Biochemist: How does a binder grip a surface of leucines, small residues and backbone groups, where burying a polar atom without a partner is costly? That is the problem at this site on the chemotaxis phosphatase CheX from Nocardioidaceae.

The target is: MTTTDTHLPVTKDVRDLLVGLLGKDVTLSPIGPLAPGPATPASVALYTDDSLQLRAVIACDLGFSARAAAALALMPPSSADAALEEGALDETLRDNLYEVLNIAASLFNVDDAPHVKLYDLHPAGPPLPPDVRVRTLTLGRREDLAVEIAGYGTGRLSIVLC

The starting 89-residue minibinder is: SNLTEEEKEEKKKQLRKILTFLFKLMMKEGGIKEGKEEKVEDFQKFLNSDNLSDETLEKYFKIATSKLSDSQKKQYQGVFKLLFRMLKQ

A model of the two together, with the target as the first chain:
Amino acid sequence: MTTTDTHLPVTKDVRDLLVGLLGKDVTLSPIGPLAPGPATPASVALYTDDSLQLRAVIACDLGFSARAAAALALMPPSSADAALEEGALDETLRDNLYEVLNIAASLFNVDDAPHVKLYDLHPAGPPLPPDVRVRTLTLGRREDLAVEIAGYGTGRLSIVLC
Amino acid sequence: SNLTEEEKEEKKKQLRKILTFLFKLMMKEGGIKEGKEEKVEDFQKFLNSDNLSDETLEKYFKIATSKLSDSQKKQYQGVFKLLFRMLKQ
């Protein structure tokens, strides 16, 4: 029996996708795992295959969430700064973040891997469901990145295979 | 605040780059290699033209997604249309 696995994207592919999609230079560097919780709000994207099996999650702290969302729509950086001060994303930034994370599914959709799609997005602010939070804390097959988006600022991005 | 004409043109340049990136990404995901450079050049000429119609955009979207499933097409459709709407403004 031949099985297909979801793979961690190489860091260069993550950078290239973000540069291409956001139209801004992006610098990535390794960092410790993002640990979403009450003190650390994060947006969490869930990626499922065609059988609705969860294959990966991407966790974004509020900094990445707001700044990537603003950059996608060419909004001023102050729009993202406002969301950081509020501790939550407004509807426009949530919609834009959804589109960023929707396109990010392509990082997993490589040869010899199951096709995945964005199944759901839990935006930063509201408490995460406990089962979603646990997925973001899972050790092992993960990639944890500090992200600098030129002109917008920094954030944290974690890619966790399930 | 209102953008200057220079700022508007710079924003349009950025939108054309991002739309071109998405066009290439859709073709890459579908494995389209034959005539790829010509298709990209044609799309870029369209984005720089004076006649930015939704009908013509849909034609290019269909070309880029010709080898993709309906689920894969949905992945790109929203952001592609959003950015094009911004380009037309």
């Amino acid at each position: 029996m031949t099985t297909t696995d979801t793979h961690l994207p190489v860091t260069k592919d993550v950078r290239d996708l973000l540069v291409g999609l956001l139209g801004k230079d992006v610098t990535l560097s390794p960092i410790g795992p993002l640990a979403p919780g009450p003190a650390t709000p994060a947006s969490v994207a869930l990626y499922t295959d065609d059988s609705l099996q969860l294959r990966a999650v991407i966790a974004c702290d509020l900094g990445f969430s707001a700044r990537a969302a603003a950059a996608l729509a060419l909004m001023p950086p102050s729009s993202a700064d406002a969301a950081l001060e509020e501790g939550a994303l407004d509807e426009t930034l949530r919609d834009n973040l959804y589109e960023v994370l929707n396109i990010a599914a392509s990082l997993f959709n490589v040869d010899d891997a199951p096709h995945v799609k964005l199944y759901d997005l839990h935006p930063a602010g509201p408490p995460l469901p406990p089962d979603v939070r646990v997925r973001t804390l899972t050790l092992g097959r993960r990639e944890d990145l500090a992200v600098e988006i030129a002109g917008y600022g920094t954030g944290r991005l974690s890619i966790v295979l399930c | 605040s209102n953008l200057t004409e220079e700022e508007k043109e710079e924003k349009k340049k950025q939108l054309r780059k991002i739309l071109t990136f998405l066009f290439k990404l859709m073709m890459k995901e579908g494995g389209i290699k034959e005539g790829k450079e010509e298709k990209v050049e044609d799309f870029q000429k369209f984005l720089n033209s004076d006649n930015l119609s939704d009908e013509t955009l849909e034609k290019y979207f269909k070309i880029a997604t010709s080898k993709l499933s309906d689920s894969q097409k949905k992945q790109y459709q929203g952001v592609f249309k959003l950015l094009f709407r911004m380009l037309k403004q």

Structural biologist: The structures are models, and every effect on binding is a prediction drawn from them. The binder meets the target with helices 1 and 4.

Biochemist: The first step is K11V with L82M. Binder K11, in helix 1, rests on target L74; L82, in helix 4, grazes target N96. Might this variant be expected to bind more poorly?

Structural biologist: No, it is predicted to bind better, and becomes the working design. V11 only brushes L74, while M82 lies against target L72. Flexible methionine may reach that leucine more easily, though either mutation could be responsible.

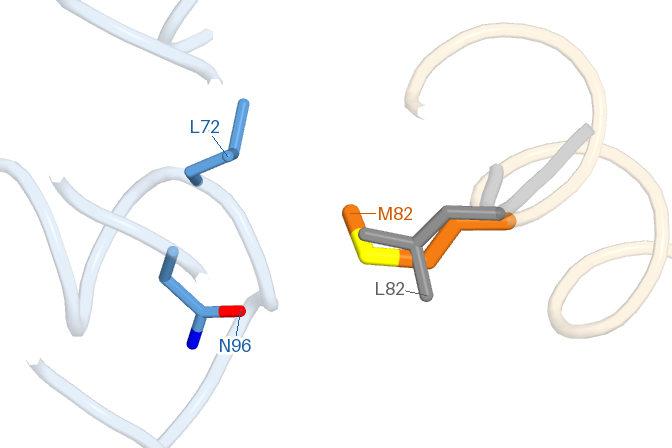
L82M near target L72 and N96, with the old side chain gray, the new one orange and target residues blue. These views use one predicted model apiece and draw its polar contacts as dashes; the text counts only contacts that most of the models share.

Biochemist: Categorise I18N with E29V, both in helix 1. I18 contacts target L21 and G23, and E29 hydrogen-bonds to target N109.

Structural biologist: Strongly affinity-reducing, by prediction. N18 merely skims target G20 through G23, V29 has no steady partner, and the binder shifts, taking its F21 off target L17. Lost packing and the lost hydrogen bond may both matter.

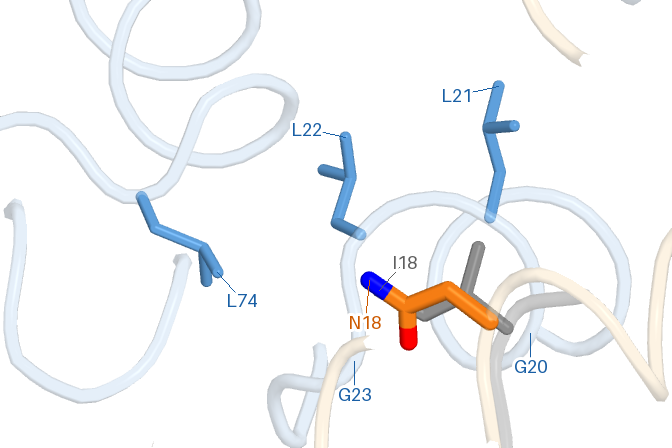
I18N beside target G20, L21, L22 and G23.

Biochemist: Explain what F21L with L25D does. In helix 1, F21 covers target L17, G20 and L21, and L25 touches target S106.

Structural biologist: It should impair binding severely, and no reliable placement emerges. Shrinking the ring and putting a charge nearby probably both undermine a nonpolar patch.

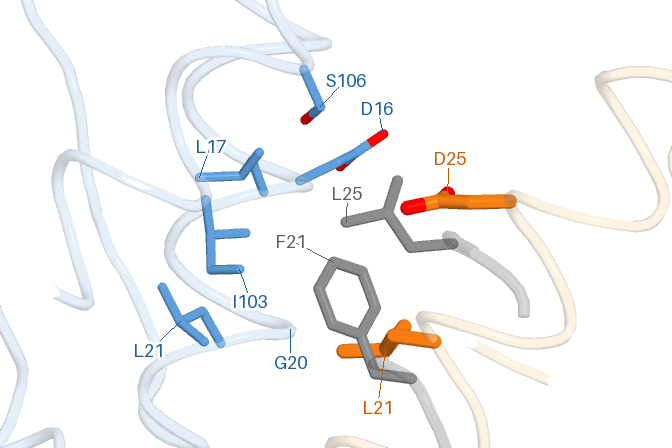
F21L and L25D laid onto the earlier design's pose, near target L17, G20, L21 and S106.

Biochemist: What is your verdict on Q14R? Q14, in helix 1, hydrogen-bonds to the backbone of target L22 and touches target L74.

Structural biologist: A predicted help, so it joins the working design. R14 keeps those contacts, adds a hydrogen bond to target A71's backbone, and lies along target G23 and K24. Arginine's reach and multiple donors seem to outweigh K24's like charge.

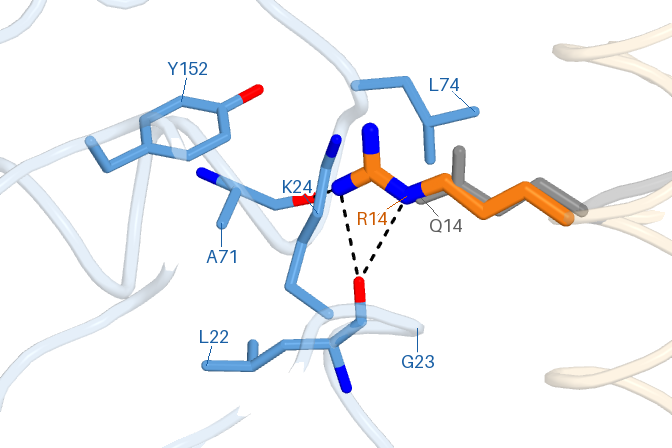
Q14R among target L22, G23, K24, A71 and L74.

Biochemist: F21K replaces the ring over target L17, G20 and L21. Would you expect poorer binding?

Structural biologist: Yes, far poorer, with no trustworthy arrangement of the complex. Lysine presumably loses the ring's broad contact and brings a charge to leucines that cannot compensate it.

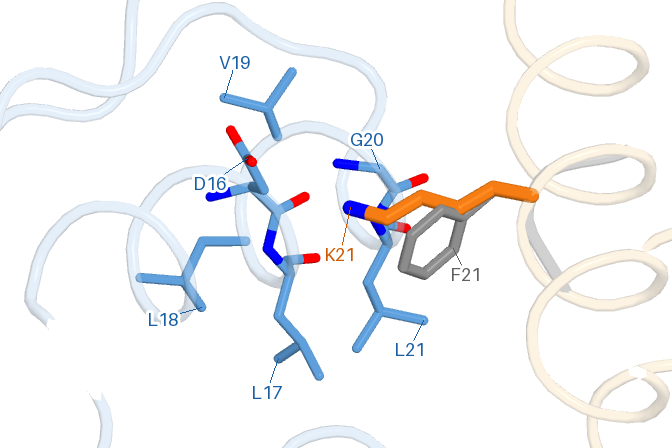
F21K laid onto the earlier design's pose, near target L17, G20 and L21.

Biochemist: How would you classify Q75E? Q75, in helix 4, leans on target N102 and hydrogen-bonds to it through both backbone and side chain.

Structural biologist: As affinity-reducing in the model. E75 keeps the packing and its own backbone's bond, but loses the side-chain bond to N102's backbone. The likely reason is that glutamate cannot donate to a carbonyl as glutamine can.

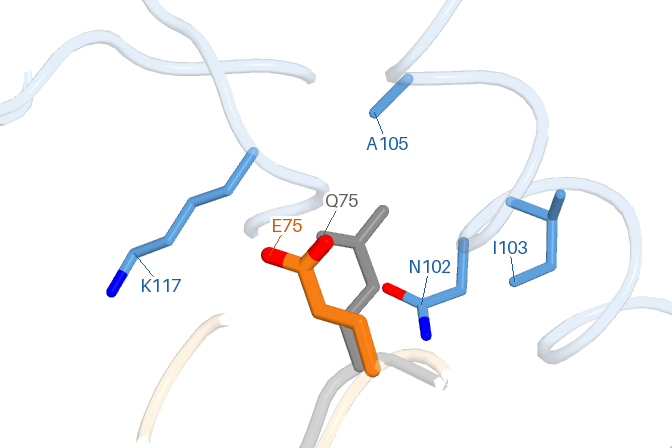
Q75E beside target N102, I103 and A105.

Biochemist: What does R14H with L83V do? R14 bridges the backbones of target L22 and A71; L83, in helix 4, grazes target L72 and L74.

Structural biologist: It is predicted to weaken binding greatly. H14 reaches only target G23, bonding to its backbone, and V83 has no lasting contact. Binder I18 also leaves target L21 and L22, and binder M86 leaves L74. Both replacements may be too short.

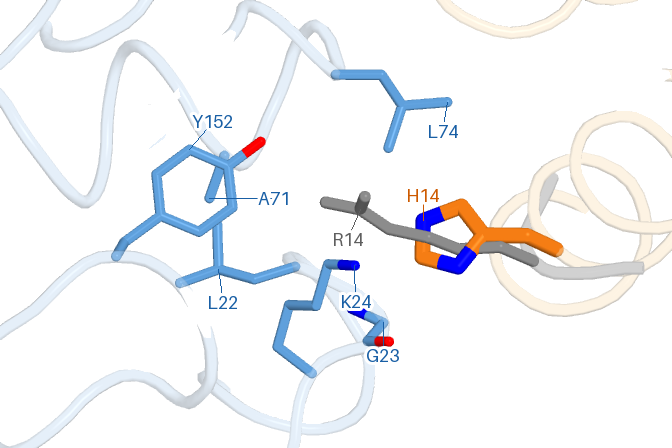
R14H near target L22, G23, A71 and L74.

Biochemist: Is I18R with Y76F a help, a hindrance or neither? I18 sits on target L21, L22 and G23; Y76, in helix 4, on target I103.

Structural biologist: A help, the models say, and both mutations enter the working design. R18 hydrogen-bonds to the backbones of target L21 and L72 while lying on L22 and G23, and F76 stays on I103. Binder E29 and Q75 gain bonds to target S106, and Q75 another to I103's backbone, although R14 lets go of target L22, G23 and K24. Arginine plausibly combines packing with hydrogen bonding, but its share cannot be separated from that of F76.

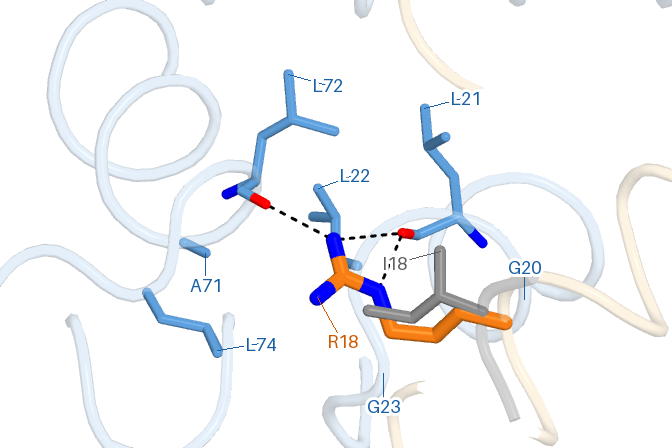
I18R among target L21, L22, G23 and L72.

Biochemist: Might L22F with L25Y bind more poorly? These helix 1 leucines touch target I103 and S106, respectively.

Structural biologist: Yes, poorer binding is expected. Both rings keep those partners, with F22 adding target L21 and Y25 adding target L17. But binder F21 loses L21 and E29 loses S106, suggesting that the extra bulk displaces useful neighbours.

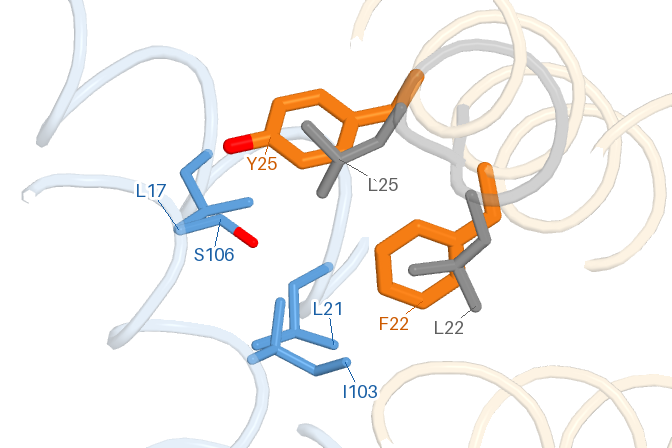
L22F and L25Y near target L17, L21, I103 and S106.

Biochemist: Categorise F21V with E29N. F21 spans target L17, G20 and L21, while E29 rests on and hydrogen-bonds to target S106.

Structural biologist: Sharply affinity-reducing, as computed. V21 retains only G20, and N29 just grazes S106 and N109. Binder Q75 loses its bonds to I103 and S106, though binder Q72 gains one to target H115. Valine is probably too small to cover the leucines, but the shortening at 29 may contribute.

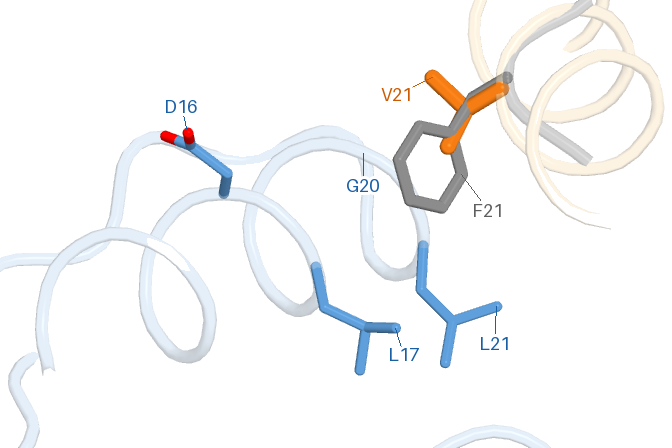
F21V beside target L17, G20 and L21.

Biochemist: Explain the effect of R18Y with E29L. R18 bonds to the backbones of target L21 and L72, and E29 to target S106.

Structural biologist: Binding should suffer badly, and the model finds no dependable docking. Tyrosine is unlikely to reproduce arginine's bridge, and leucine's side chain cannot hydrogen-bond.

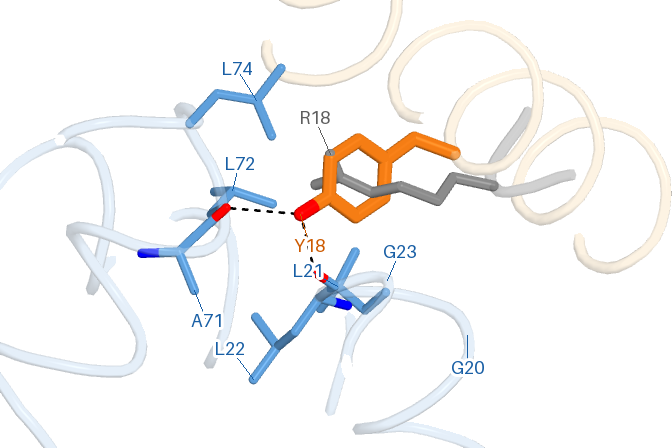
R18Y near target L21, L22, G23 and L72.

Biochemist: Your verdict on R14D with V79K? R14 now sits near the like charge of target K24; V79, in helix 4, contacts target E99 and I103.

Structural biologist: A large predicted hindrance, although both charges look complementary. D14 only skims target G23 and L74. K79 bonds to target L72's backbone and touches E99, but forms no salt bridge and leaves I103. Binder R18 gains backbone bonds, while L15 loses target L74. Burying lysine may cost more than it returns, though D14 could share the blame.

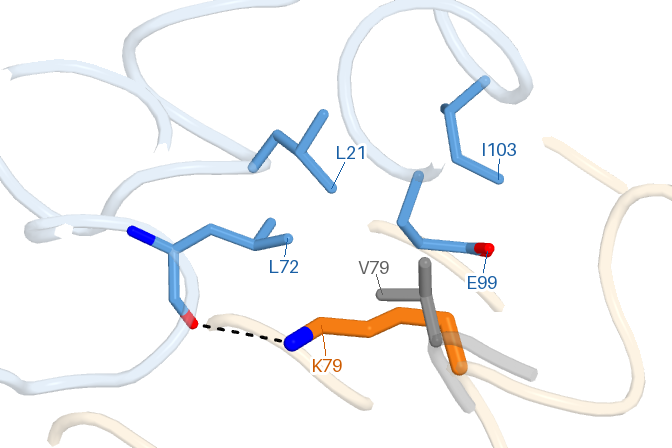
V79K among target L72, E99 and I103.

Biochemist: Would Q75H with M86F be expected to bind less well? Q75 bonds to target N102, I103 and S106; M86, in helix 4, lies on target A73 and L74.

Structural biologist: Yes, the prediction is weaker binding. H75 holds only N102, whereas F86 keeps methionine's partners. That points tentatively to the loss of glutamine's wider network.

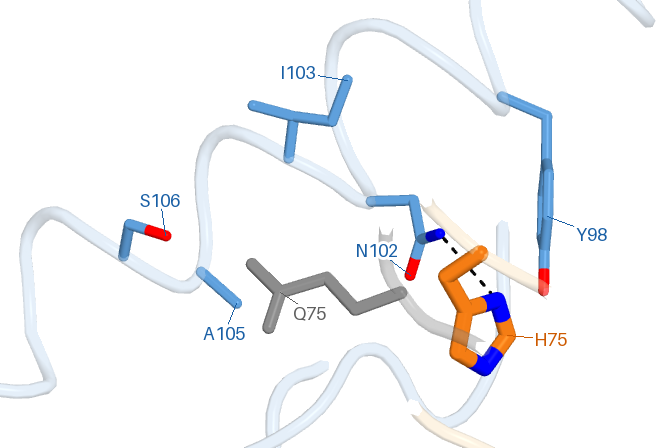
Q75H beside target N102, I103 and S106.

Biochemist: Which category fits L22Y? Binder L22 rests against target I103.

Structural biologist: Affinity-reducing, and heavily so in the prediction. Y22 keeps I103 and adds target L21, but binder Q75 loses its bonds to I103 and S106. As with phenylalanine here, a ring seems to disturb neighbouring contacts.

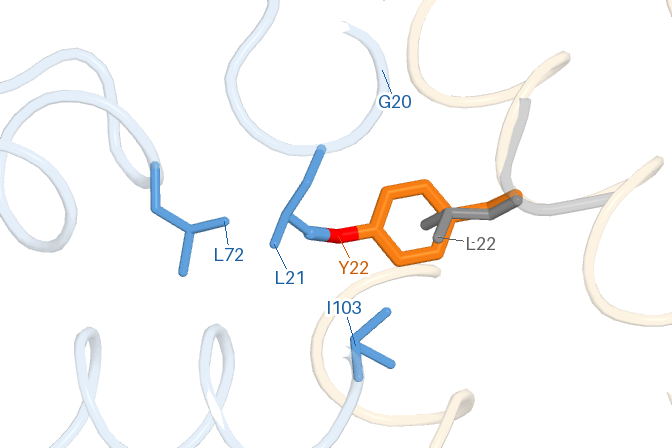
L22Y near target L21, L72 and I103.

Biochemist: What does R18M with E29D do? R18 links the backbones of target L21 and L72, and E29 bonds to target S106.

Structural biologist: It is expected to impair binding greatly, leaving no credible bound position. Methionine lacks arginine's donors, and aspartate may fall short of S106; either could explain it.

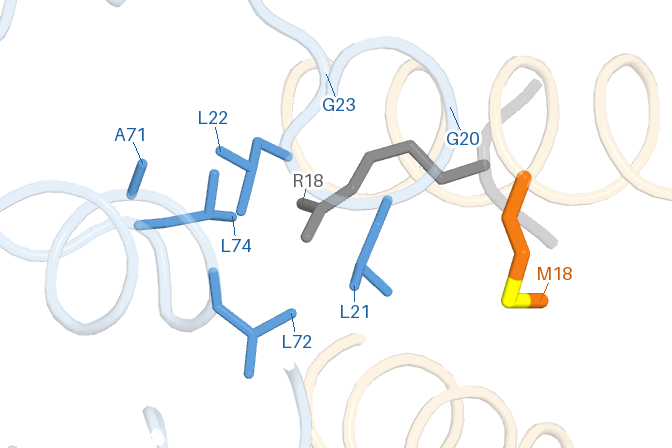
R18M near target L21, L22, G23 and L72.

Biochemist: And R14W with L22Y: help, hindrance or neither? R14 is near target K24, and binder L22 touches target I103.

Structural biologist: A major hindrance, by prediction. W14 settles on target L74 and Y22 on target L21 and I103, but binder L15 loses L74 and R18 slips off target L22 and G23. L22Y alone already fares badly, so tryptophan's own effect is unclear.

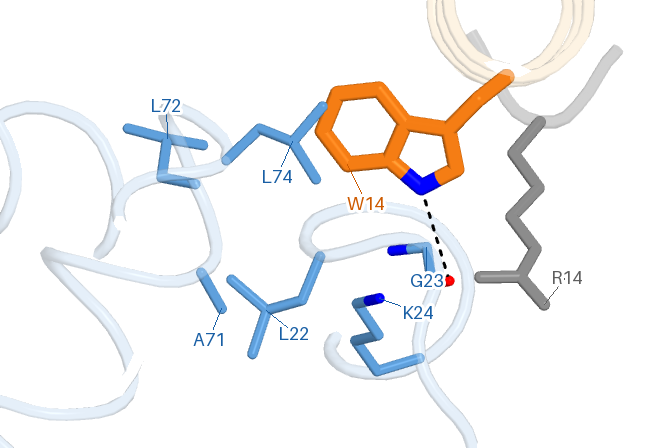
R14W near target G23, K24 and L74.

Biochemist: Which design comes out best?

Structural biologist: The one carrying K11V, Q14R, I18R, Y76F and L82M. It has a confidently modelled interface and is predicted to bind far better than the start.

Its sequence is: SNLTEEEKEEVKKRLRKRLTFLFKLMMKEGGIKEGKEEKVEDFQKFLNSDNLSDETLEKYFKIATSKLSDSQKKQFQGVFKMLFRMLKQ

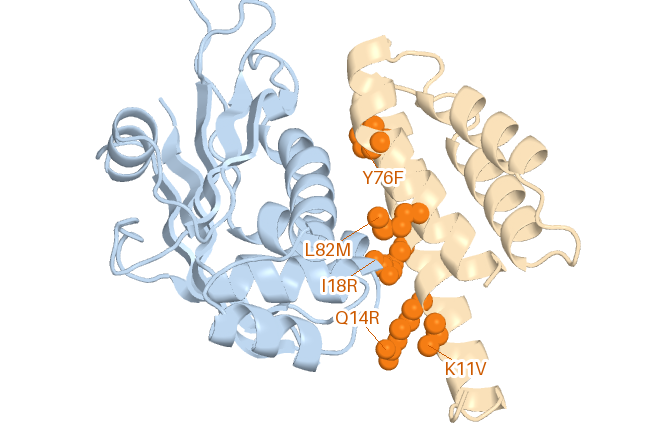
The final complex, with the target pale blue, the binder pale orange and side chains that differ from the start as orange spheres.

Biochemist: So what does this target want from a binder?

Structural biologist: The predictions favor a nonpolar core with flexible hydrogen-bond donors aimed at the target's backbone. On helix 1, that means phenylalanine at 21 over target L17, G20 and L21, leucines at 15, 22 and 25, and arginines at 14 and 18, the latter bridging target L21 and L72. Glutamate at 29 reaches target S106, though it is never changed alone. On helix 4, they favor glutamine at 75 for target N102, I103 and S106, with nonpolar F76, V79, M82 and M86 along target I103 and L72 through L74.

They argue against lysine at 21, glutamate at 75 and tyrosine at 22. With less certainty, because the mutations come in pairs, they also discourage smaller residues at 21, charges at 25 or 79, and replacing either arginine.